User: I have an antibody Fv and its target, and I want to learn which changes make it a better binder.
The target, a DUF4362 domain-containing protein from Exiguobacterium: MRKRIYLLFGVGILMLAGCASNDYPSEEAIKNGDIVTTPERANVDQFETFLQRVEANKKDTIRITNYTTEGDAILEDITYDGKQFVYSLDSSRDEYCSQADDREKEVCRNMQKKAENEGYVFTLTDCQEGQDHIVFTARPGELSDR
The starting antibody, heavy-chain and light-chain: VH: EVQLEQSGAELMKPGASVKISCKATGYTFKYYNAEWIKQRPGHSLEWIGEINITKGFTYYNEKVKGKVTFTADASSNTAYMQLSSLTSEDSAVYYCARALFVISYWGQGTTLTVSS VL: DIELTQSPATLSVTPGDSVSLSCRASQSVKNALHWYQQKSHESPRLLIKYTSTLESGIPSRFSGSGSGTDFTLSINSVETEDFGVYFCQQNLTAPQTFGGGTKLDIK

Modelled complex:
């Protein structure tokens, strides 16, 4: 029968979204609004915006993306769901397109802000796996001091 | 009370490998970066790179790419730097340090001498 | 890489003099410029962080100023314990870099 008619068309079309480039260059991350801290700091003010939404009990998600010397992206996602934080870490820059969502997720019930050396350290605490996570270190002058 | 205690001086032949240790006490080691700095006699300080202890991320100076490897053992509060394929240019004092916003606590240094 | 150029290379002074050490960056480092002191056979010691903030335990005769590309470490009334080498360092952009140092000698 007519196997050549092109389930290839249907399958190819359905797969388009899952097979974009595996690279995640820093210019793309910055344009997407990711916070980048290594090798150069960009969009760090977006962390303050996230904190304001958490304080208002509003859902929000941020991504902190950092790069190795080789240019491999390391992604940390923090979602506030209106009650708790969901933390995930993706350290594989060559993750398959379809595996972007395979990151392990961990629920943490609180975020602690601690002043250190005129900057601030933000830590997710009361986490499911029992391990605290330092998620962002705001350097002097990067956040409003209020 | 913050201390970074480094392993002792090393005398090595060209082509060998060496691993320098840095044991941390007086703070929660795994929540901070460990930094590595090289100083040749009479020269300035050269940043080698850093390791994020909790996440395992490393960033190396391009100038040392392929020469150094950072590892850490959070259970023993010890960071390590391995140097491979040693040459006389690797003869220096190597420091480990702790950083959160700035390098502020330094180990005592480890002298590496590479001679034929 | 961001190059830090320190001047002068050596500065000879008498205790009680006031001095200024210069650090110039090849591009803006904003306020992410720090100063270290290294005495003979010792590890470096942090003096000034983020341009002008004194590290805890550092005498108030030390001060830092500047912004962007031009920075100064000042020592008001140098004491004998201040002789040694001073390095500036930036950590805005990786790789972090150090200046070549200024040696403060007794005249």
How does the starting design sit?

Model: In the model, the heavy-chain does most of the work. In CDR-H2, K55 forms a salt bridge with target E76 and its side chain hydrogen-bonds to the backbone of target I134. Nearby, F57 rests on target I74 and L89, and Y59 covers target T38, P39, Y67, T68 and T69. In CDR-H3, F101 is surrounded by target residues from E116 to R139. The light-chain holds the edge: Y50 lies on target R139 and P140, while N91 and A94 make backbone hydrogen bonds to target R139 and P39. Numbering runs sequentially along each chain. Nothing here has been tested in a laboratory: the structures and the effects on binding are all a model's predictions.

User: Take heavy-chain F57Q first. What does it do?

Model: F57 sits in CDR-H2, with its ring against target I74 and L89. The mutation is predicted to diminish binding, so the starting design stays the running best. The model doesn't settle on a trustworthy placement for Q57, so there are no new contacts to read. A likely reason is that a polar amide suits these two greasy side chains less well than an aromatic ring.

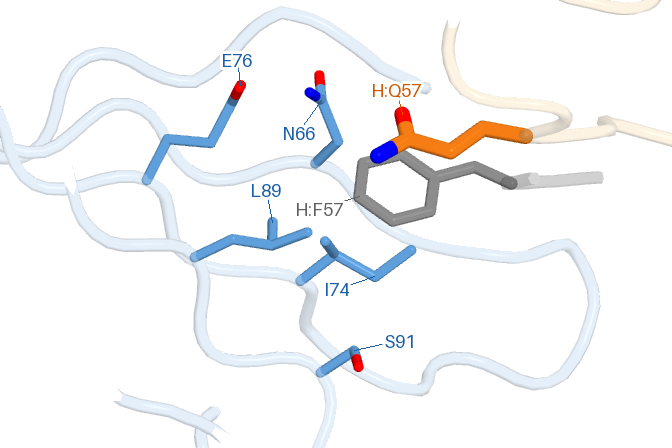
Close-up of heavy-chain F57Q, with the old side chain in gray, the new one in orange and target residues N66, I74, E76, L89 and S91 in blue. Here and below, any dashes link polar atoms that lie close in one sampled model; the text counts only contacts that most of the models share.

User: Next, a double variant: heavy-chain E50R with heavy-chain Y59E.

Model: Both residues are in CDR-H2. E50 only grazes target T38, whereas Y59 spreads over target T38, P39, Y67, T68 and T69. The modelled interface deteriorates sharply, and the starting design is kept. Neither new residue has a reliable modelled position. Replacing the broad tyrosine with a charged glutamate probably hurts, but the pair can't show how much each mutation contributes.

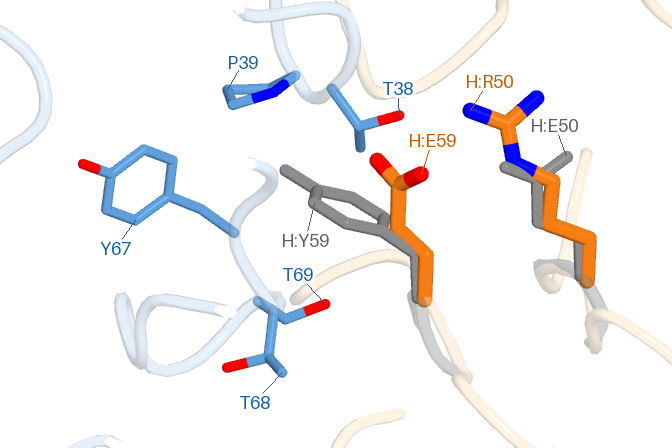
Heavy-chain E50R and Y59E, laid onto the earlier design's pose, near target T38, P39, Y67, T68 and T69.

User: What about light-chain A94G?

Model: A94, in CDR-L3, touches target P39 and shares a backbone-to-backbone hydrogen bond with it. This variant is predicted to bind more weakly, and the starting design remains the running best. The model gives no dependable view of G94. Glycine has no side chain to rest on the proline, which may account for the loss.

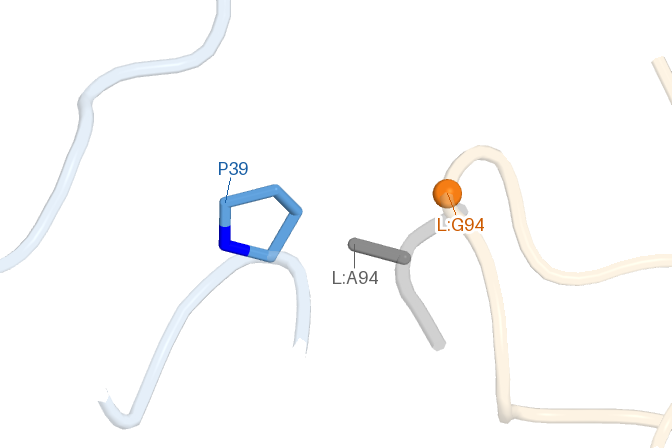
Close-up of light-chain A94G beside target P39.

User: And heavy-chain F101Y, which adds just a hydroxyl?

Model: F101, in CDR-H3, is the most enclosed residue of the interface, touching target E116, N117, G119, Y120, V121, T137, A138 and R139. Adding the hydroxyl is predicted to diminish binding, so F101 stays. No clear placement emerges for Y101. The extra polar group may simply fit poorly in such a crowded spot.

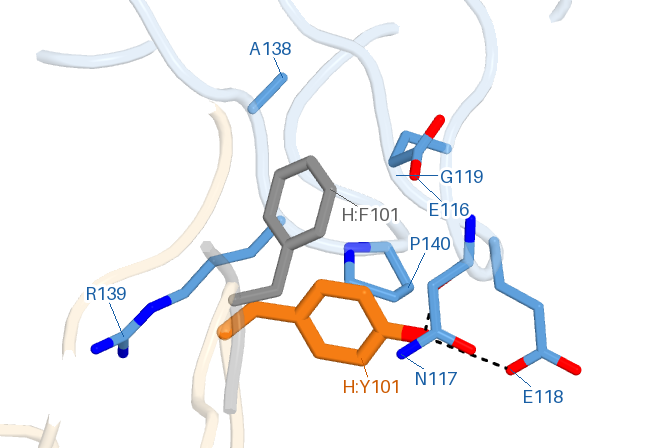
Close-up of heavy-chain F101Y among target E116, N117, E118, G119, A138, R139 and P140.

User: Now heavy-chain K55A.

Model: K55 is the CDR-H2 lysine that pairs with target E76 and hydrogen-bonds to the backbone of target I134. With alanine there, the variant is predicted to bind far more weakly, and the starting design is retained. The model can't place A55 with any certainty. Alanine has no charge to offer the target's glutamate, which is the plainest explanation.

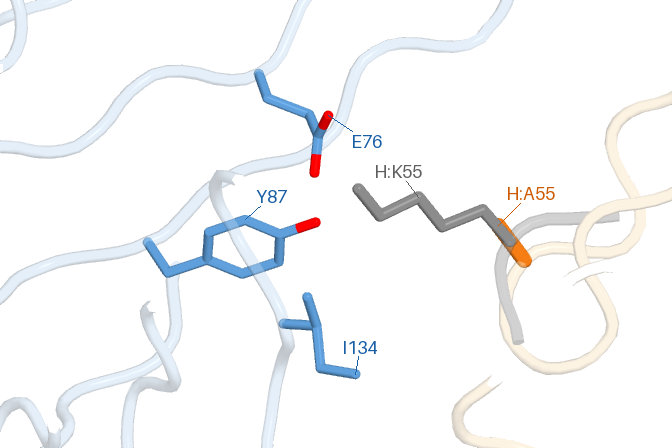
Heavy-chain K55A, laid onto the earlier design's pose, near target E76, Y87 and I134.

User: Over to the light-chain: Y50P?

Model: Y50, in CDR-L2, lies against target R139 and P140. The modelled interface deteriorates, and the running best is unchanged. P50 keeps no lasting contact with the target, and heavy-chain F101 also loses its touch on target E116. Proline is smaller and has no aromatic ring, so it probably can't cover the same surface.

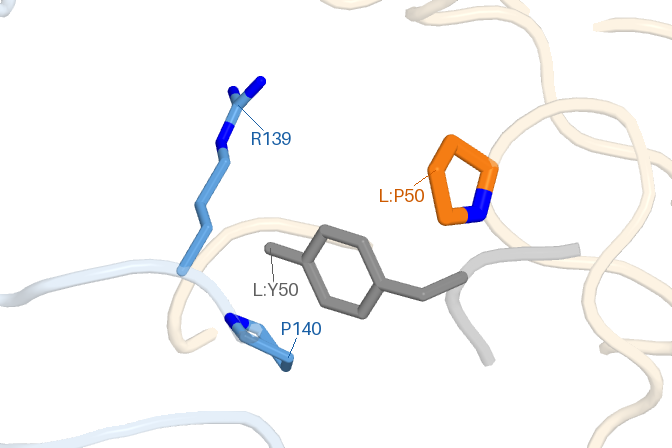
Close-up of light-chain Y50P near target R139 and P140.

User: Same position, but Y50F?

Model: This mutation keeps the ring that rests on target R139 and P140 and removes only the hydroxyl. Predicted binding is essentially level with the running best, so the starting design stays in place. F50 touches the same two target residues. The ring seems to matter here more than the hydroxyl.

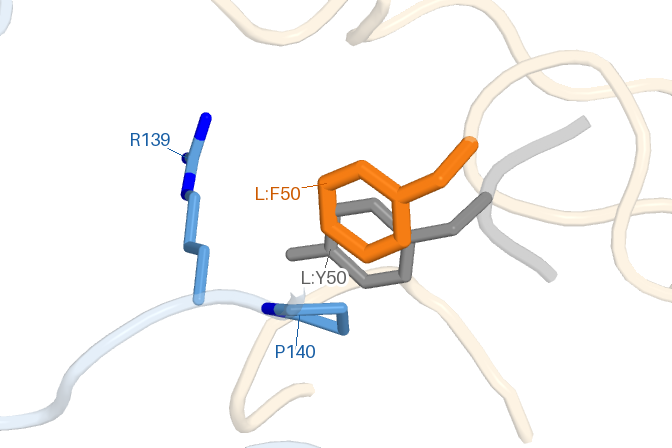
Close-up of light-chain Y50F near target R139 and P140.

User: Back to heavy-chain K55, this time K55Y.

Model: The residue being replaced is again the lysine that pairs with target E76 and bonds to the backbone of I134. Tyrosine is predicted to diminish binding severely, and the starting design carries on. Y55 has no modelled position worth trusting. Tyrosine is large but uncharged, so it seems that bulk doesn't make up for the missing positive charge.

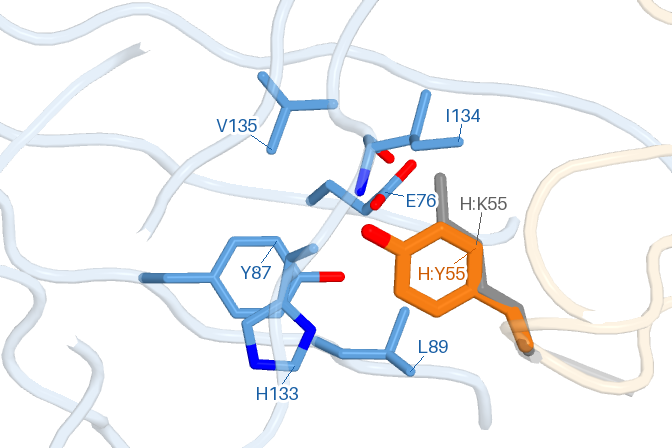
Heavy-chain K55Y, laid onto the earlier design's pose, near target E76, Y87, L89, H133, I134 and V135.

User: Heavy-chain Y59F also removes a single hydroxyl. What happens?

Model: Y59 covers target T38, P39, Y67, T68 and T69. Without its hydroxyl, the variant is predicted to bind more weakly, and Y59 is kept. F59 isn't placed clearly. The contacts don't fully explain this, since none shows a hydrogen bond from the Y59 side chain. The hydroxyl may still suit a patch rich in polar threonines.

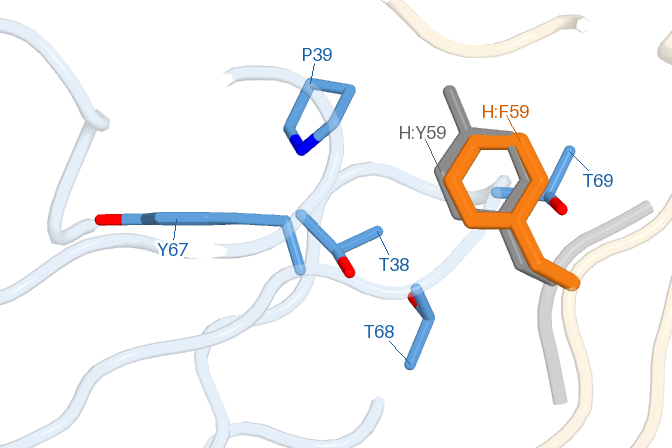
Close-up of heavy-chain Y59F near target T38, P39, Y67, T68 and T69.

User: Let's return to light-chain position 94, with A94K.

Model: A94 offers only a small side chain to target P39, plus the backbone hydrogen bond. Lysine is predicted to boost binding, and A94K becomes part of the new running best. K94 keeps the backbone bond to P39, touches both T38 and P39, and hydrogen-bonds to T38. Its longer side chain probably reaches what alanine can't. In the heavy-chain, Y31 gains target E116 and F101 gains R41, while L100 and F101 both let go of E116.

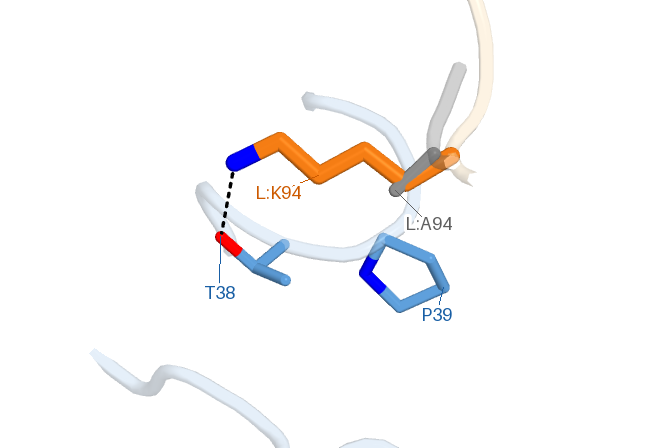
Close-up of light-chain A94K near target T38 and P39.

User: On that background, heavy-chain F57P together with light-chain K94A?

Model: F57 now touches target I74, and K94 holds T38 and P39. The modelled interface becomes much worse, so the running best keeps both F57 and K94. Neither replacement has a credible position. K94A alone would simply restore the starting design, which is predicted to be weaker but not drastically so. F57P therefore probably adds harm of its own, perhaps because proline lacks the aromatic ring.

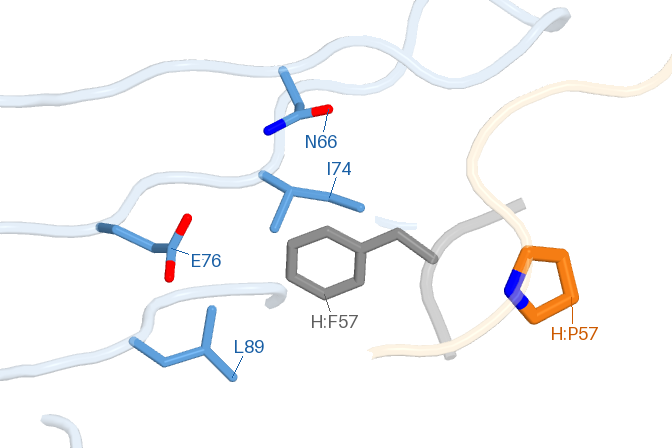
Heavy-chain F57P, laid onto the earlier design's pose, near target N66, I74, E76 and L89.

User: Light-chain A32L next.

Model: A32, in CDR-L1, only just reaches target R139. This variant is predicted to bind more tightly and becomes the running best. L32 now rests firmly against R139. The larger side chain likely fills space that alanine leaves open.

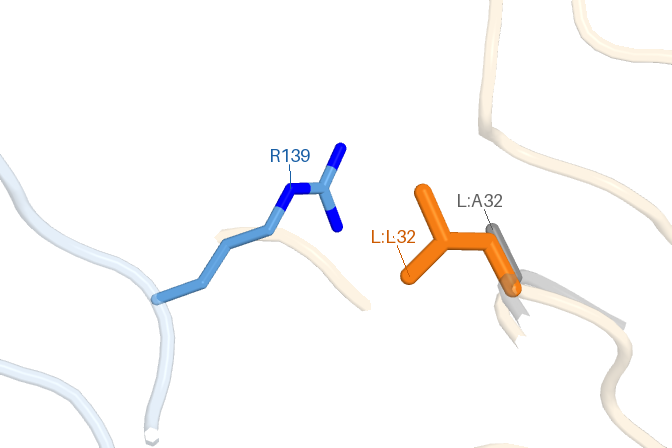
Close-up of light-chain A32L near target R139.

User: What does heavy-chain T54S do?

Model: T54 is next to K55 in CDR-H2 but has no lasting contact with the target. The modelled interface improves with serine, and T54S is carried forward. S54 touches target I134, K55 moves its hydrogen bond from the backbone of I134 to that of V135, and F57 gains N66 and E76. Serine is slightly smaller, which may let this loop settle closer to the target.

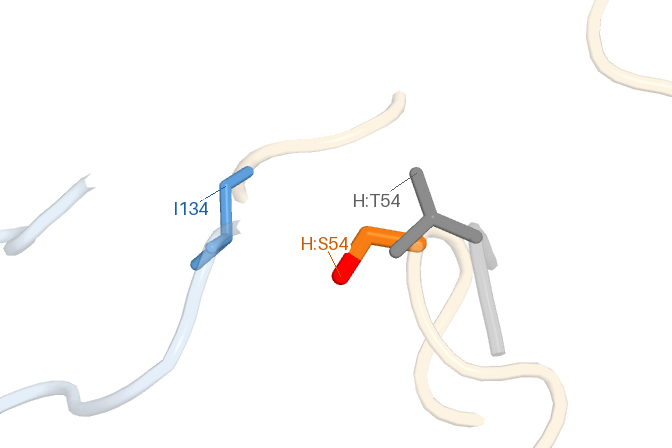
Close-up of heavy-chain T54S near target I134.

User: Now two serines in CDR-L3: light-chain N91S and K94S.

Model: N91 makes a backbone hydrogen bond to target R139; K94 touches T38 and P39 and has its own backbone bond to P39. Together, the mutations are predicted to diminish binding severely, and the running best stands. S91 only skims R139, and S94 has no stable contact. Serine is much shorter than lysine, which may explain the loss at 94, but the two effects can't be separated.

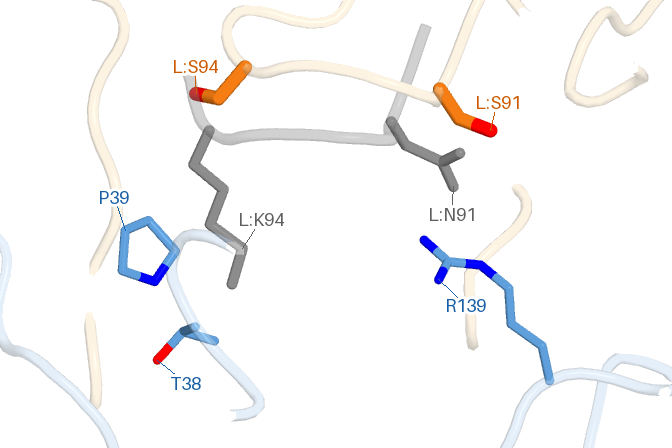
Close-up of light-chain N91S and K94S near target T38, P39 and R139.

User: And heavy-chain K30L with light-chain K94S?

Model: K30, in CDR-H1, lies on target I134, while K94 holds T38 and P39. This pair is also predicted to bind far more weakly, so neither mutation is kept. L30 hardly meets I134, S94 has no stable contact, and F57 loses N66 and E76. The shortened side chain at 94 is again a plausible cause, but K30L is never tested alone and may share the blame.

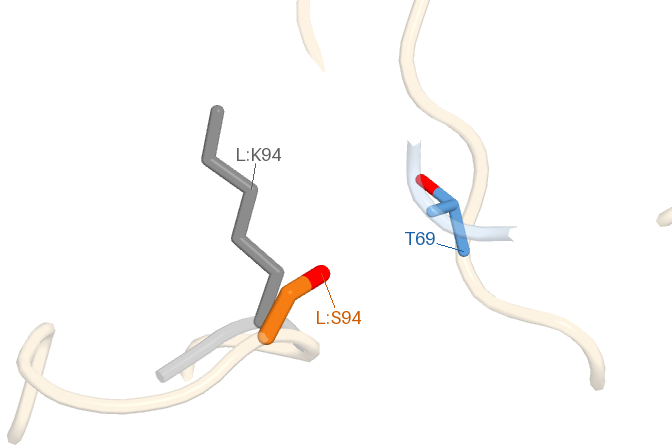
Close-up of light-chain K94S near target T69, with the old binder laid onto the new pose.

User: One more CDR-L3 pair: light-chain N91D and T93K.

Model: N91 bonds to target R139 through its backbone, and T93 touches target E40. The double variant is predicted to boost binding and becomes the running best. D91 keeps the backbone bond and adds a salt bridge with R139, while K93 still touches E40. Opposite charges at 91 and R139 offer a likely reason, but the two mutations aren't separated.

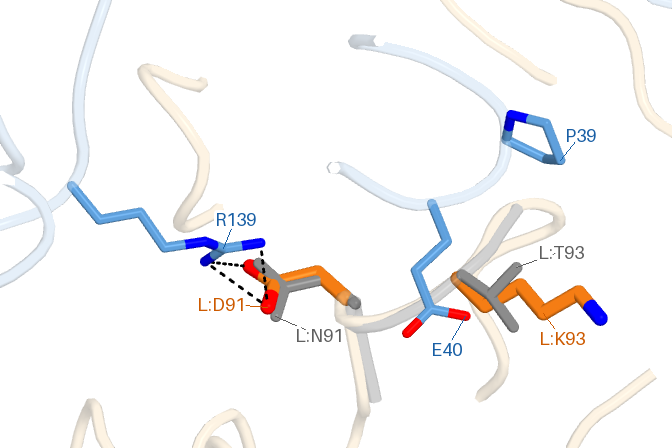
Close-up of light-chain N91D and T93K near target P39, E40 and R139.

User: Where does that leave the design overall?

Model: The last running best is the overall best, predicted to bind far more tightly than the starting design. It carries heavy-chain T54S and light-chain A32L, N91D, T93K and A94K.
The final design, heavy-chain and light-chain: VH: EVQLEQSGAELMKPGASVKISCKATGYTFKYYNAEWIKQRPGHSLEWIGEINISKGFTYYNEKVKGKVTFTADASSNTAYMQLSSLTSEDSAVYYCARALFVISYWGQGTTLTVSS VL: DIELTQSPATLSVTPGDSVSLSCRASQSVKNLLHWYQQKSHESPRLLIKYTSTLESGIPSRFSGSGSGTDFTLSINSVETEDFGVYFCQQDLKKPQTFGGGTKLDIK

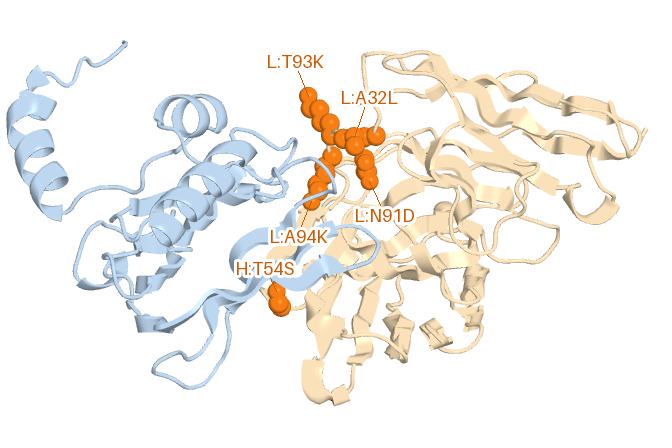
The whole final complex, with the target in pale blue, the binder in pale orange and the side chains that differ from the start as orange spheres.

User: So what does this target want from a binder?

Model: The predictions favor a positive charge at heavy-chain 55, facing target E76: both alanine and tyrosine cost a great deal there. They favor phenylalanine at heavy-chain 57 over glutamine, and probably over proline, against the greasy patch around I74. Heavy-chain 59 does best as tyrosine, since even phenylalanine is weaker, while heavy-chain 101 does best as phenylalanine, without an added hydroxyl. Serine at heavy-chain 54 is preferred to threonine.

On the light-chain, position 50 needs an aromatic ring, and tyrosine and phenylalanine serve about equally well. Position 32 gains from leucine against R139. Position 94 favors a long lysine reaching T38 and P39; alanine and glycine are weaker, and serine looks poor, though it appears only alongside other mutations. Aspartate at 91 suits the positive charge of R139, but its benefit is tied to lysine at 93.

The changes to avoid are losing the charge at heavy-chain 55, losing the ring at heavy-chain 57 or light-chain 50, and trimming light-chain 94. Heavy-chain K30 remains an open question.